Side-chain swaps in a minibinder designed against SecB

The target is the preprotein translocase subunit SecB from Coprobacillus cateniformis: MLEYTIQDHEVIRNQFEVNQNNEHVNENLELDISGEIAVPTYDNNSNDIQVNIILTLGNDETRFKFLIETVTIISLLNQVSDIEQNCSDIAIQKTIETSNQILKIYNFNDITIPLPETASEIFES

The starting binder has 90 residues: DEDEDDDDDDFELYVVHVRLRMDIPPEDDDDEDDEEEEERRRKNKEAFRRFWERFREMFKKMREEMKKGKGKKVNKPALRRRRRKRRRRR

The two are predicted to dock like this:
């Protein structure tokens, strides 16, 4: 049972380009997520995990091309295994939530990136 | 001396990359009934489940490499939101 707080979540870059030509459009949107997780080493006095996420949705051949880059700082309140996966799950969920809000602002209400519940809940059948 | 290489690496860095393909809903789907909508949701949920499964496997491999000393270590995270002018003395 992970206990944590999100100390900071910041969008440091966002790009959104709508494809004006629609005679060709690839209907399959491609979601690409990449990132870096910085975990303090043993002799560092910090308990803060920093997660950078870059998420892209679509490309030049789809209805739109969307990119967002976020930084999320997570403070852990207890000791758990798999810190890096747990923190990346949290940061990715926040990034998806922010992306969905931006998509709604641009009136693309027919696309919602689904949110995973948690990595452990997803893998339970 | 005091600043040379003594910048202990303060962080272990994990790098991940996963790609997932999603179906775009049809533009003329106003007539979609509840059963069709539910099936689309279920299909997307399953695709996302497979995405997270691959993601977890990549982290597992990276963690094993980090334990063997092959991981990348840094003294500062990648974000540089600022250095708004050498804070050496404010």
């Amino acid at each position: 049972m992970l206990e944590y707080t999100i100390q900071d979540h910041e969008v440091i870059r966002n790009q959104f380009e709508v494809n004006q030509n629609n005679e060709h459009v690839n209907e399959n949107l491609e979601l690409d997520i990449s990132g870096e997780i910085a975990v303090p080493t043993y002799d560092n006095n910090s308990n803060d995990i920093q997660v950078n996420i870059i998420l892209t949705l679509g490309n030049d051949e789809t209805r739109f091309k969307f990119l967002i880059e976020t930084v999320t700082i997570i403070s852990l309140l207890n000791q758990v295994s798999d810190i890096e996966q747990n923190c990346s799950d949290i940061a990715i969920q926040k990034t998806i939530e922010t992306s969905n809000q931006i998509l709604k602002i641009y009136n693309f209400n027919d696309i919602t990136i689904p949110l995973p519940e948690t990595a452990s809940e997803i893998f339970e059948s | 001396d005091e600043d040379e290489d003594d910048d202990d690496d303060d962080f272990e860095l994990y790098v991940v990359h996963v790609r997932l393909r999603m179906d775009i809903p049809p533009e003329d789907d106003d007539d979609e009934d509840d059963e069709e909508e539910e099936e689309r949701r279920r299909k997307n949920k399953e695709a996302f489940r497979r995405f997270w499964e691959r993601f977890r496997e990549m982290f597992k491999k990276m963690r094993e490499e980090m334990k063997k000393g092959k991981g990348k270590k840094v003294n500062k995270p990648a974000l540089r939101r600022r250095r708004r002018k050498r804070r050496r003395r404010r």

The binder's first strand pairs with the target backbone from E27 to T41. Its second helix covers a hydrophobic surface that includes target I33, I37, I92 and P114, and its third helix lies near target A38 and Q50. All structures and binding outcomes here are computed, not measured. Each candidate is compared with the parent sequence, the best design up to that point.

M22F leaves predicted binding about unchanged. At the end of the binder strand, methionine packs against target L31 and P114 and forms a backbone hydrogen bond with L29. Phenylalanine keeps only the L31 contact, and the swap is not adopted.

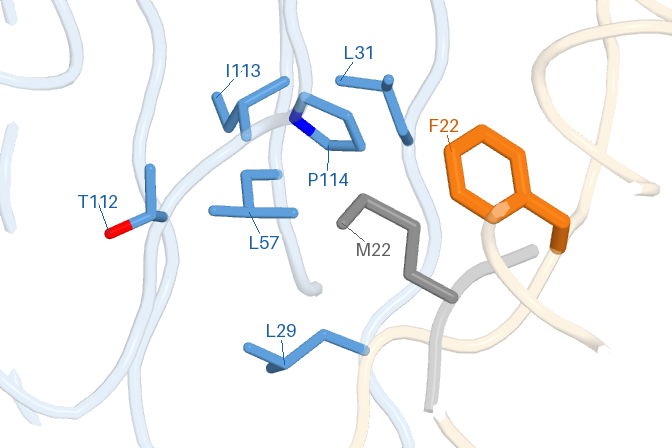
M22F near target L29, L31, L57 and P114, with the old side chain in gray, the new one in orange and target residues in blue. Here and below, any dashes link polar atoms that lie close in one sampled model; only those that persist from model to model count as bonds in the text.

With N44H, modelled target engagement is comparable to the parent's. Neither residue at this second-helix position touches the target steadily, which probably explains the tolerance. The parent stays.

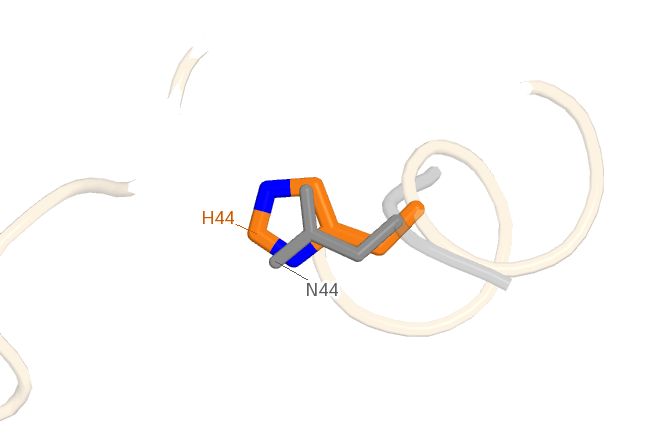
N44H, with no target residue close enough to be drawn.

Between the parent sequence and D9G, the prediction favors neither, so the parent is kept. This binder loop residue hydrogen-bonds to target T41 through its backbone, which glycine does equally well.

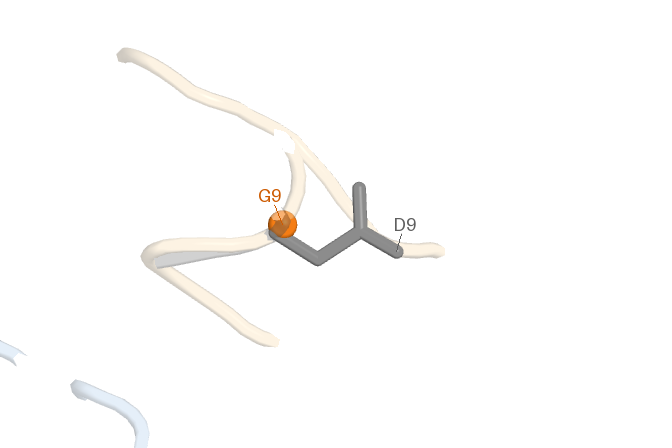
D9G, with no target residue near enough to appear.

Predicted affinity is retained with R19E, which is not adopted. The strand arginine forms salt bridges with target E30 and D32, whereas glutamate puts like charge beside D32. Binder R21 picks up a salt bridge with target E30 and may compensate.

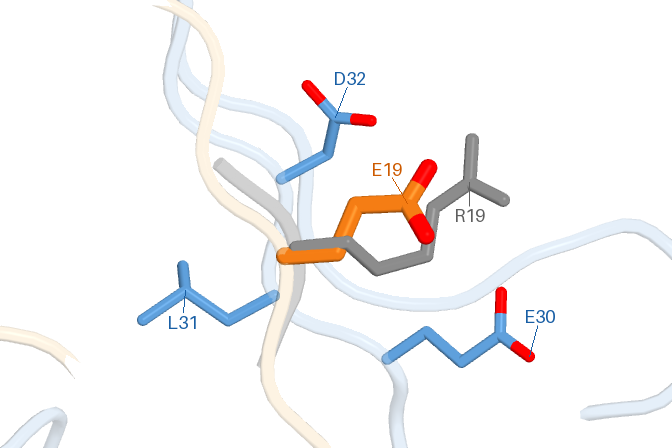
R19E beside target E30, L31 and D32.

Y14K impairs predicted binding and is dropped. The strand tyrosine pairs with the backbone of target I37 and lies against I37, V39 and E84. The candidate yields no reliable pose, but a charged, flexible lysine is plausibly a poor cover for this largely hydrophobic patch.

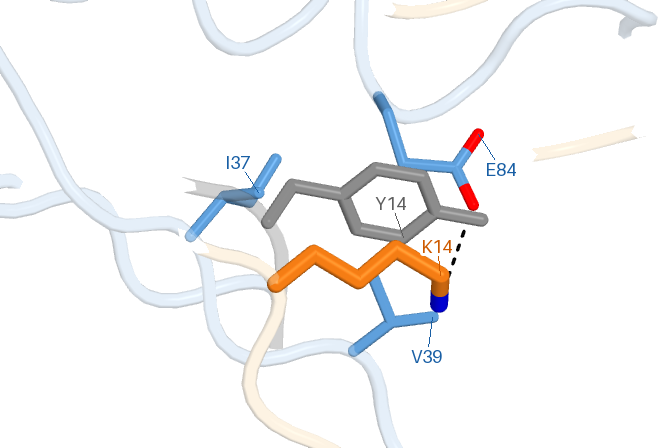
Y14K with target I37, V39 and E84.

F11S+F59N+R63D reduces modelled engagement and is set aside. In the parent, strand residue F11 rests on target A38, V39 and P40. On the second helix, F59 contacts target I37, E84, Q85 and S88, while R63 forms salt bridges with D82 and E84. The candidate cannot be placed with confidence. Lost aromatic packing and charge repulsion could both contribute, but no swap is isolated.

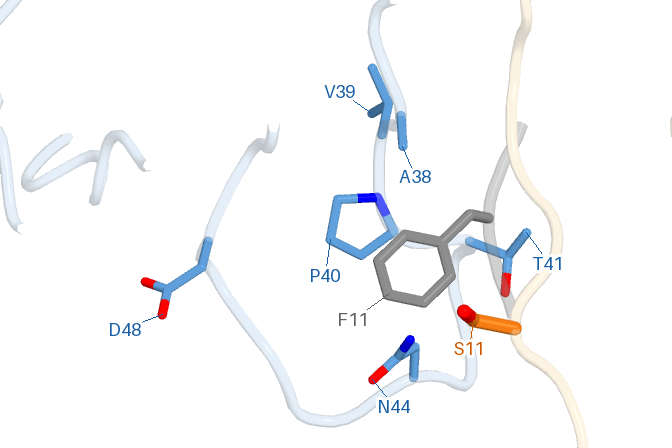
F11S near target A38, V39 and P40, with the variant laid onto the earlier design's pose.

Neither Y14I nor the parent is clearly the better predicted binder, and the parent remains. Isoleucine keeps the backbone bond to target I37 and the E84 contact, but gives up packing on I37 and V39. Together with Y14K, this suggests that hydrophobic character matters more here than the ring.

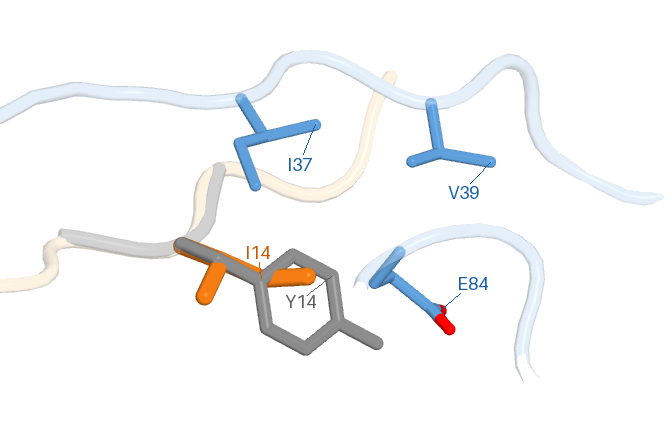
Y14I with target I37, V39 and E84.

Computed affinity holds roughly steady with E12L+R63M+L79P, which is not carried forward. Leucine preserves the strand's backbone pairing with target V39. M63 packs on target E84 without the former salt bridges, and P79 in the third helix loses the contact with target I12. The pose shifts, so the individual swaps are hard to judge.

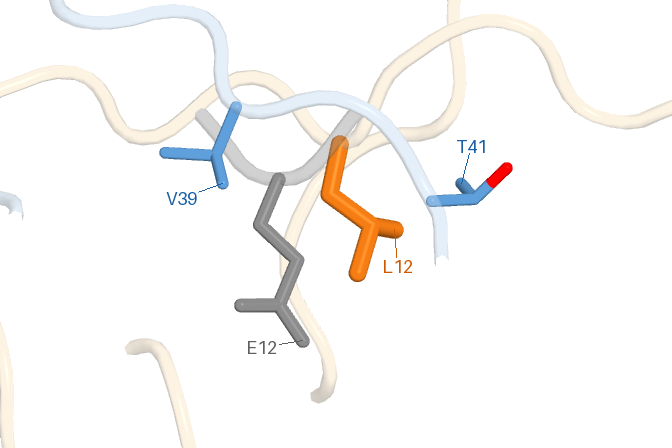
E12L beside target V39 and T41.

V18S improves predicted binding and becomes the parent sequence. Both valine and serine pair with target I33 through the strand backbone. Binder F55 now packs on target I33, while binder F48 loses target P116. The smaller side chain may let the helix settle differently against the target.

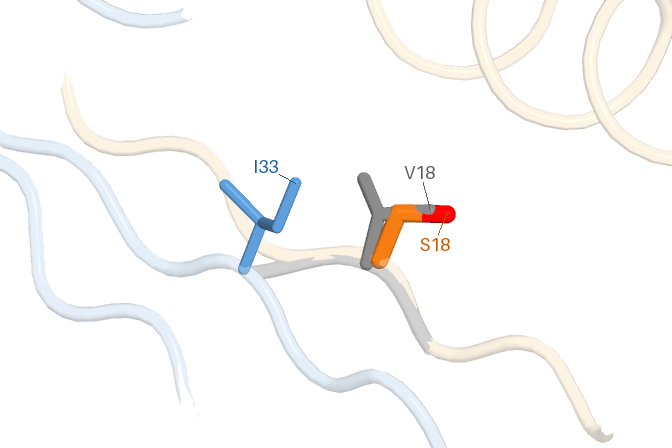
V18S next to target I33.

Modelled engagement falls with H17Q+L79G+R80A, and the candidate is discarded. On the strand, glutamine keeps histidine's contact with target S34 but loses the hydrogen bond to D32. In this parent's third helix, L79 packs on target E36, Q50 and N52, and R80 forms salt bridges with target D8 and E10. Their small replacements only graze the surface. Any of these losses could contribute.

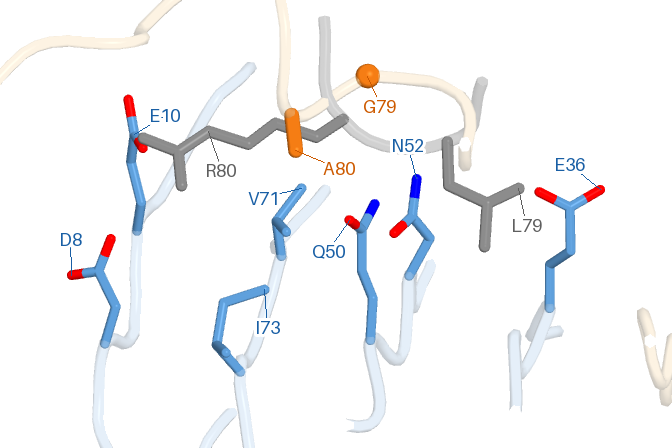
L79G and R80A near target D8, E10, E36, Q50 and N52.

Against V16I+F59Q+R63K, the parent is by far the better predicted binder and is retained. No dependable pose emerges. Strand residue V16 sits directly on target G35, where extra bulk may fit poorly. Glutamine removes the F59 ring from target I37 and the helix around Q85, and lysine alters the reach of the charge facing target D82 and E84. The effects cannot be separated.

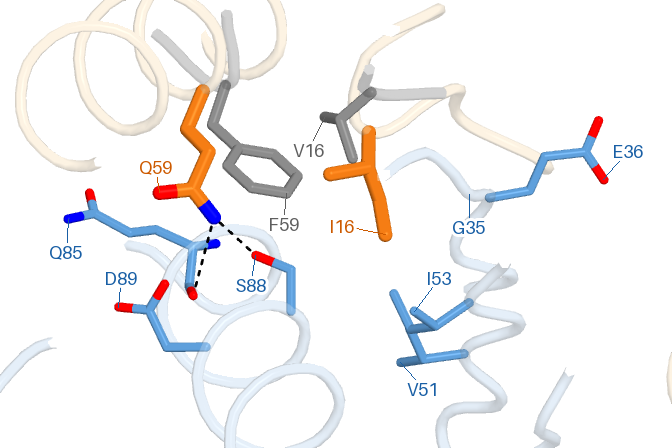
V16I and F59Q near target G35, E36, Q85 and S88.

Predicted affinity is greatly diminished with E12K+K45Y+R63K, which has no reliable pose and is dropped. In the parent, E12 pairs with target V39 through its backbone, and K45 in the second helix makes no steady contact. R63K is shared with the previous candidate, hinting that lysine replaces arginine poorly beside target D82 and E84, but it is never tested alone.

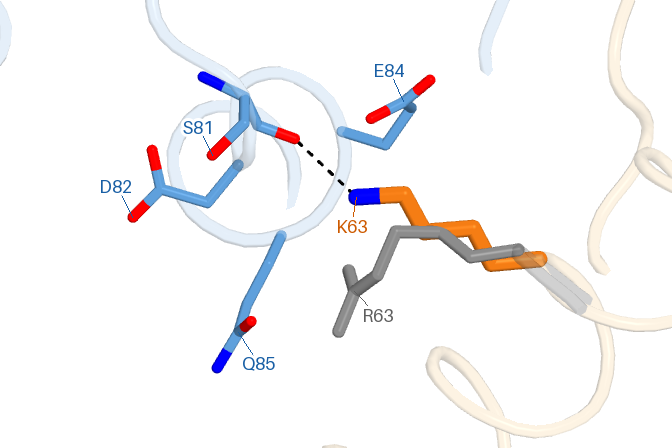
R63K with target S81, D82, E84 and Q85.

M22F, now introduced alongside S18, improves predicted binding and joins the parent sequence. Here methionine packs on target L29 and pairs with its backbone. Phenylalanine keeps both interactions and also reaches target L57. The same swap was neutral earlier, when it lost the backbone bond, so its value seems to depend on how the strand is seated.

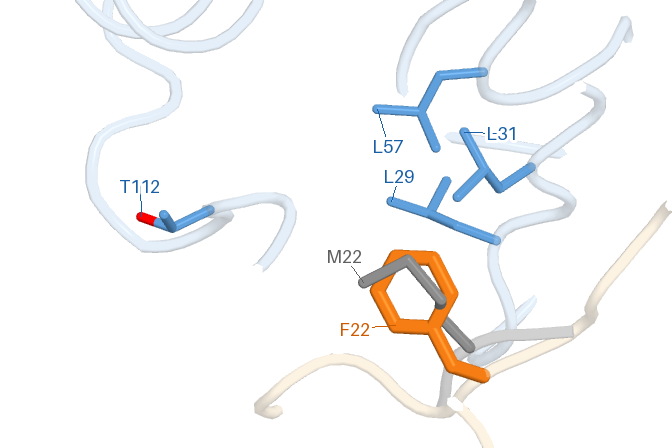
M22F in the S18 background, with target L29, L31, L57 and T112.

With D9E, modelled engagement is similar to the parent's, which is kept. The loop aspartate only brushes target T41, and glutamate only brushes target N44. As with D9G, this side chain appears to matter little.

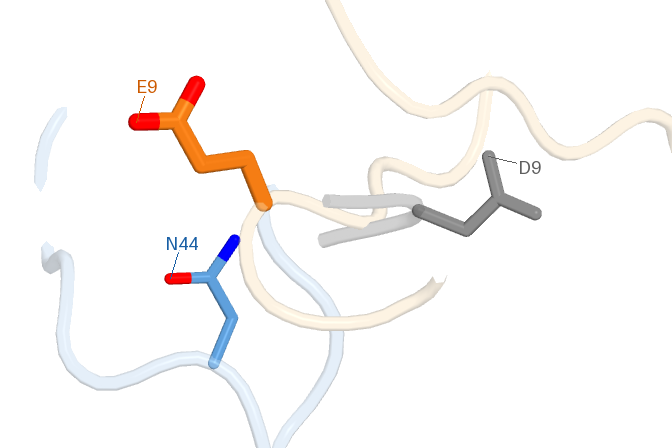
D9E near target N44, with the old binder laid onto the new pose.

Between the parent and F11Y+P77S+R83E, the better predicted binder is the candidate, and all three swaps are kept. Tyrosine preserves the packing on target A38, V39 and P40. In the third helix, serine gives up proline's contact with target A38, while E83 hydrogen-bonds to target Q50 and N52, where arginine had no steady partner. Binder R82 and R86 also gain salt bridges with target E36. A better seated third helix could explain the gain, though no single swap can be credited.

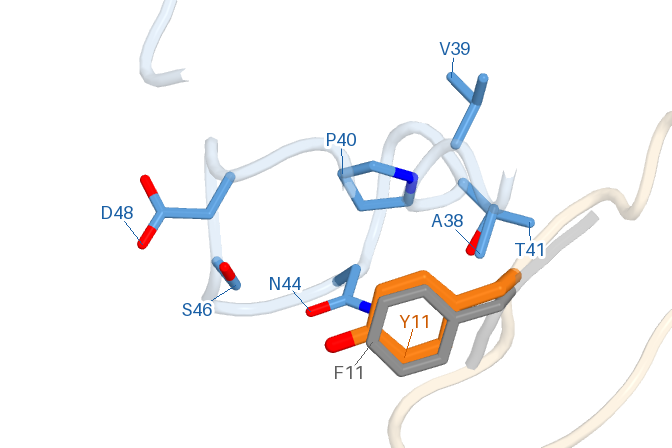
F11Y among target A38, V39, P40 and D48.

Predicted affinity is diminished with D10L+E12D+F48W, so the parent stands. L10 and D12 keep the strand's backbone bonds to target T41 and V39. In the second helix, tryptophan adds target I96 and I113 to the L31 and P114 contacts of F48. However, binder F51 loses target L31, W52 loses target I33, and E83 loses its bond to target Q50. The larger ring may displace its neighbors, although the strand swaps could also be responsible.

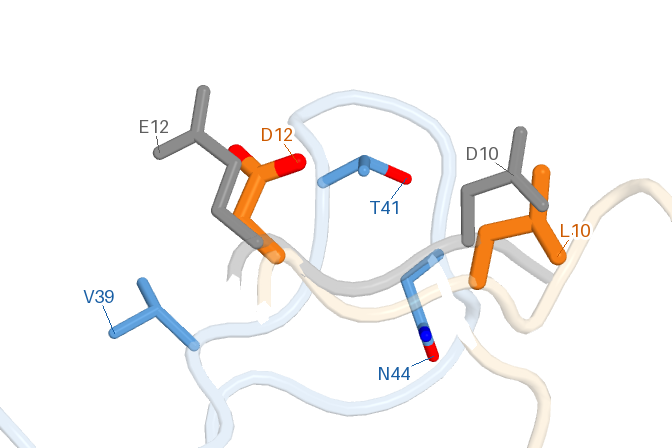
D10L and E12D beside target V39, T41 and N44.

The best design carries F11Y+V18S+M22F+P77S+R83E. It has a confidently modelled interface and is predicted to bind far better than the starting binder.

Its sequence is: DEDEDDDDDDYELYVVHSRLRFDIPPEDDDDEDDEEEEERRRKNKEAFRRFWERFREMFKKMREEMKKGKGKKVNKSALRRRERKRRRRR

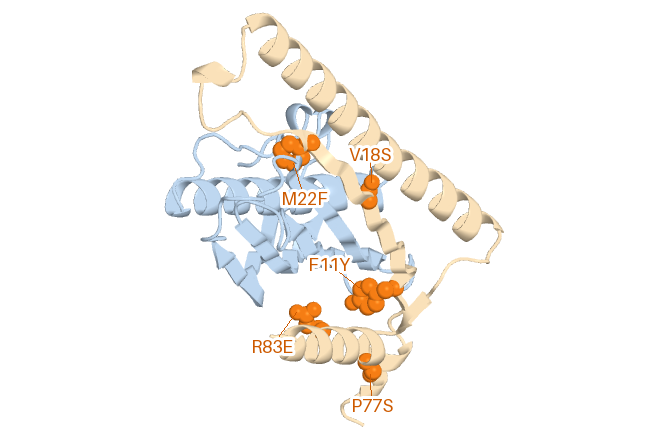
The final complex, with the target in pale blue, the binder in pale orange and side chains that differ from the start as orange spheres.

For this target, the predictions favor a binder strand that pairs with the backbone from target E27 to T41. Along it, they favor an aromatic ring at binder position 11, a hydrophobic residue at 14, a small serine at 18 and, with that serine, phenylalanine at 22 against target L29 and L57. In the second helix, binder F48, F51, W52, F55 and F59 cover the hydrophobic surface, and R63 meets target D82 and E84, although a candidate with methionine there holds level. The favored third helix offers glutamate to target Q50 and N52 and arginines to target E36. Binder positions 9, 19 and 44 tolerate the swaps tried.

The clearest single swap to avoid is lysine at binder position 14. Polar replacements for F59, lysine or aspartate at 63, tryptophan at 48, and trimming L79 and R80 together also accompany weaker predicted binding, but only in combination with other swaps, so those warnings are less certain.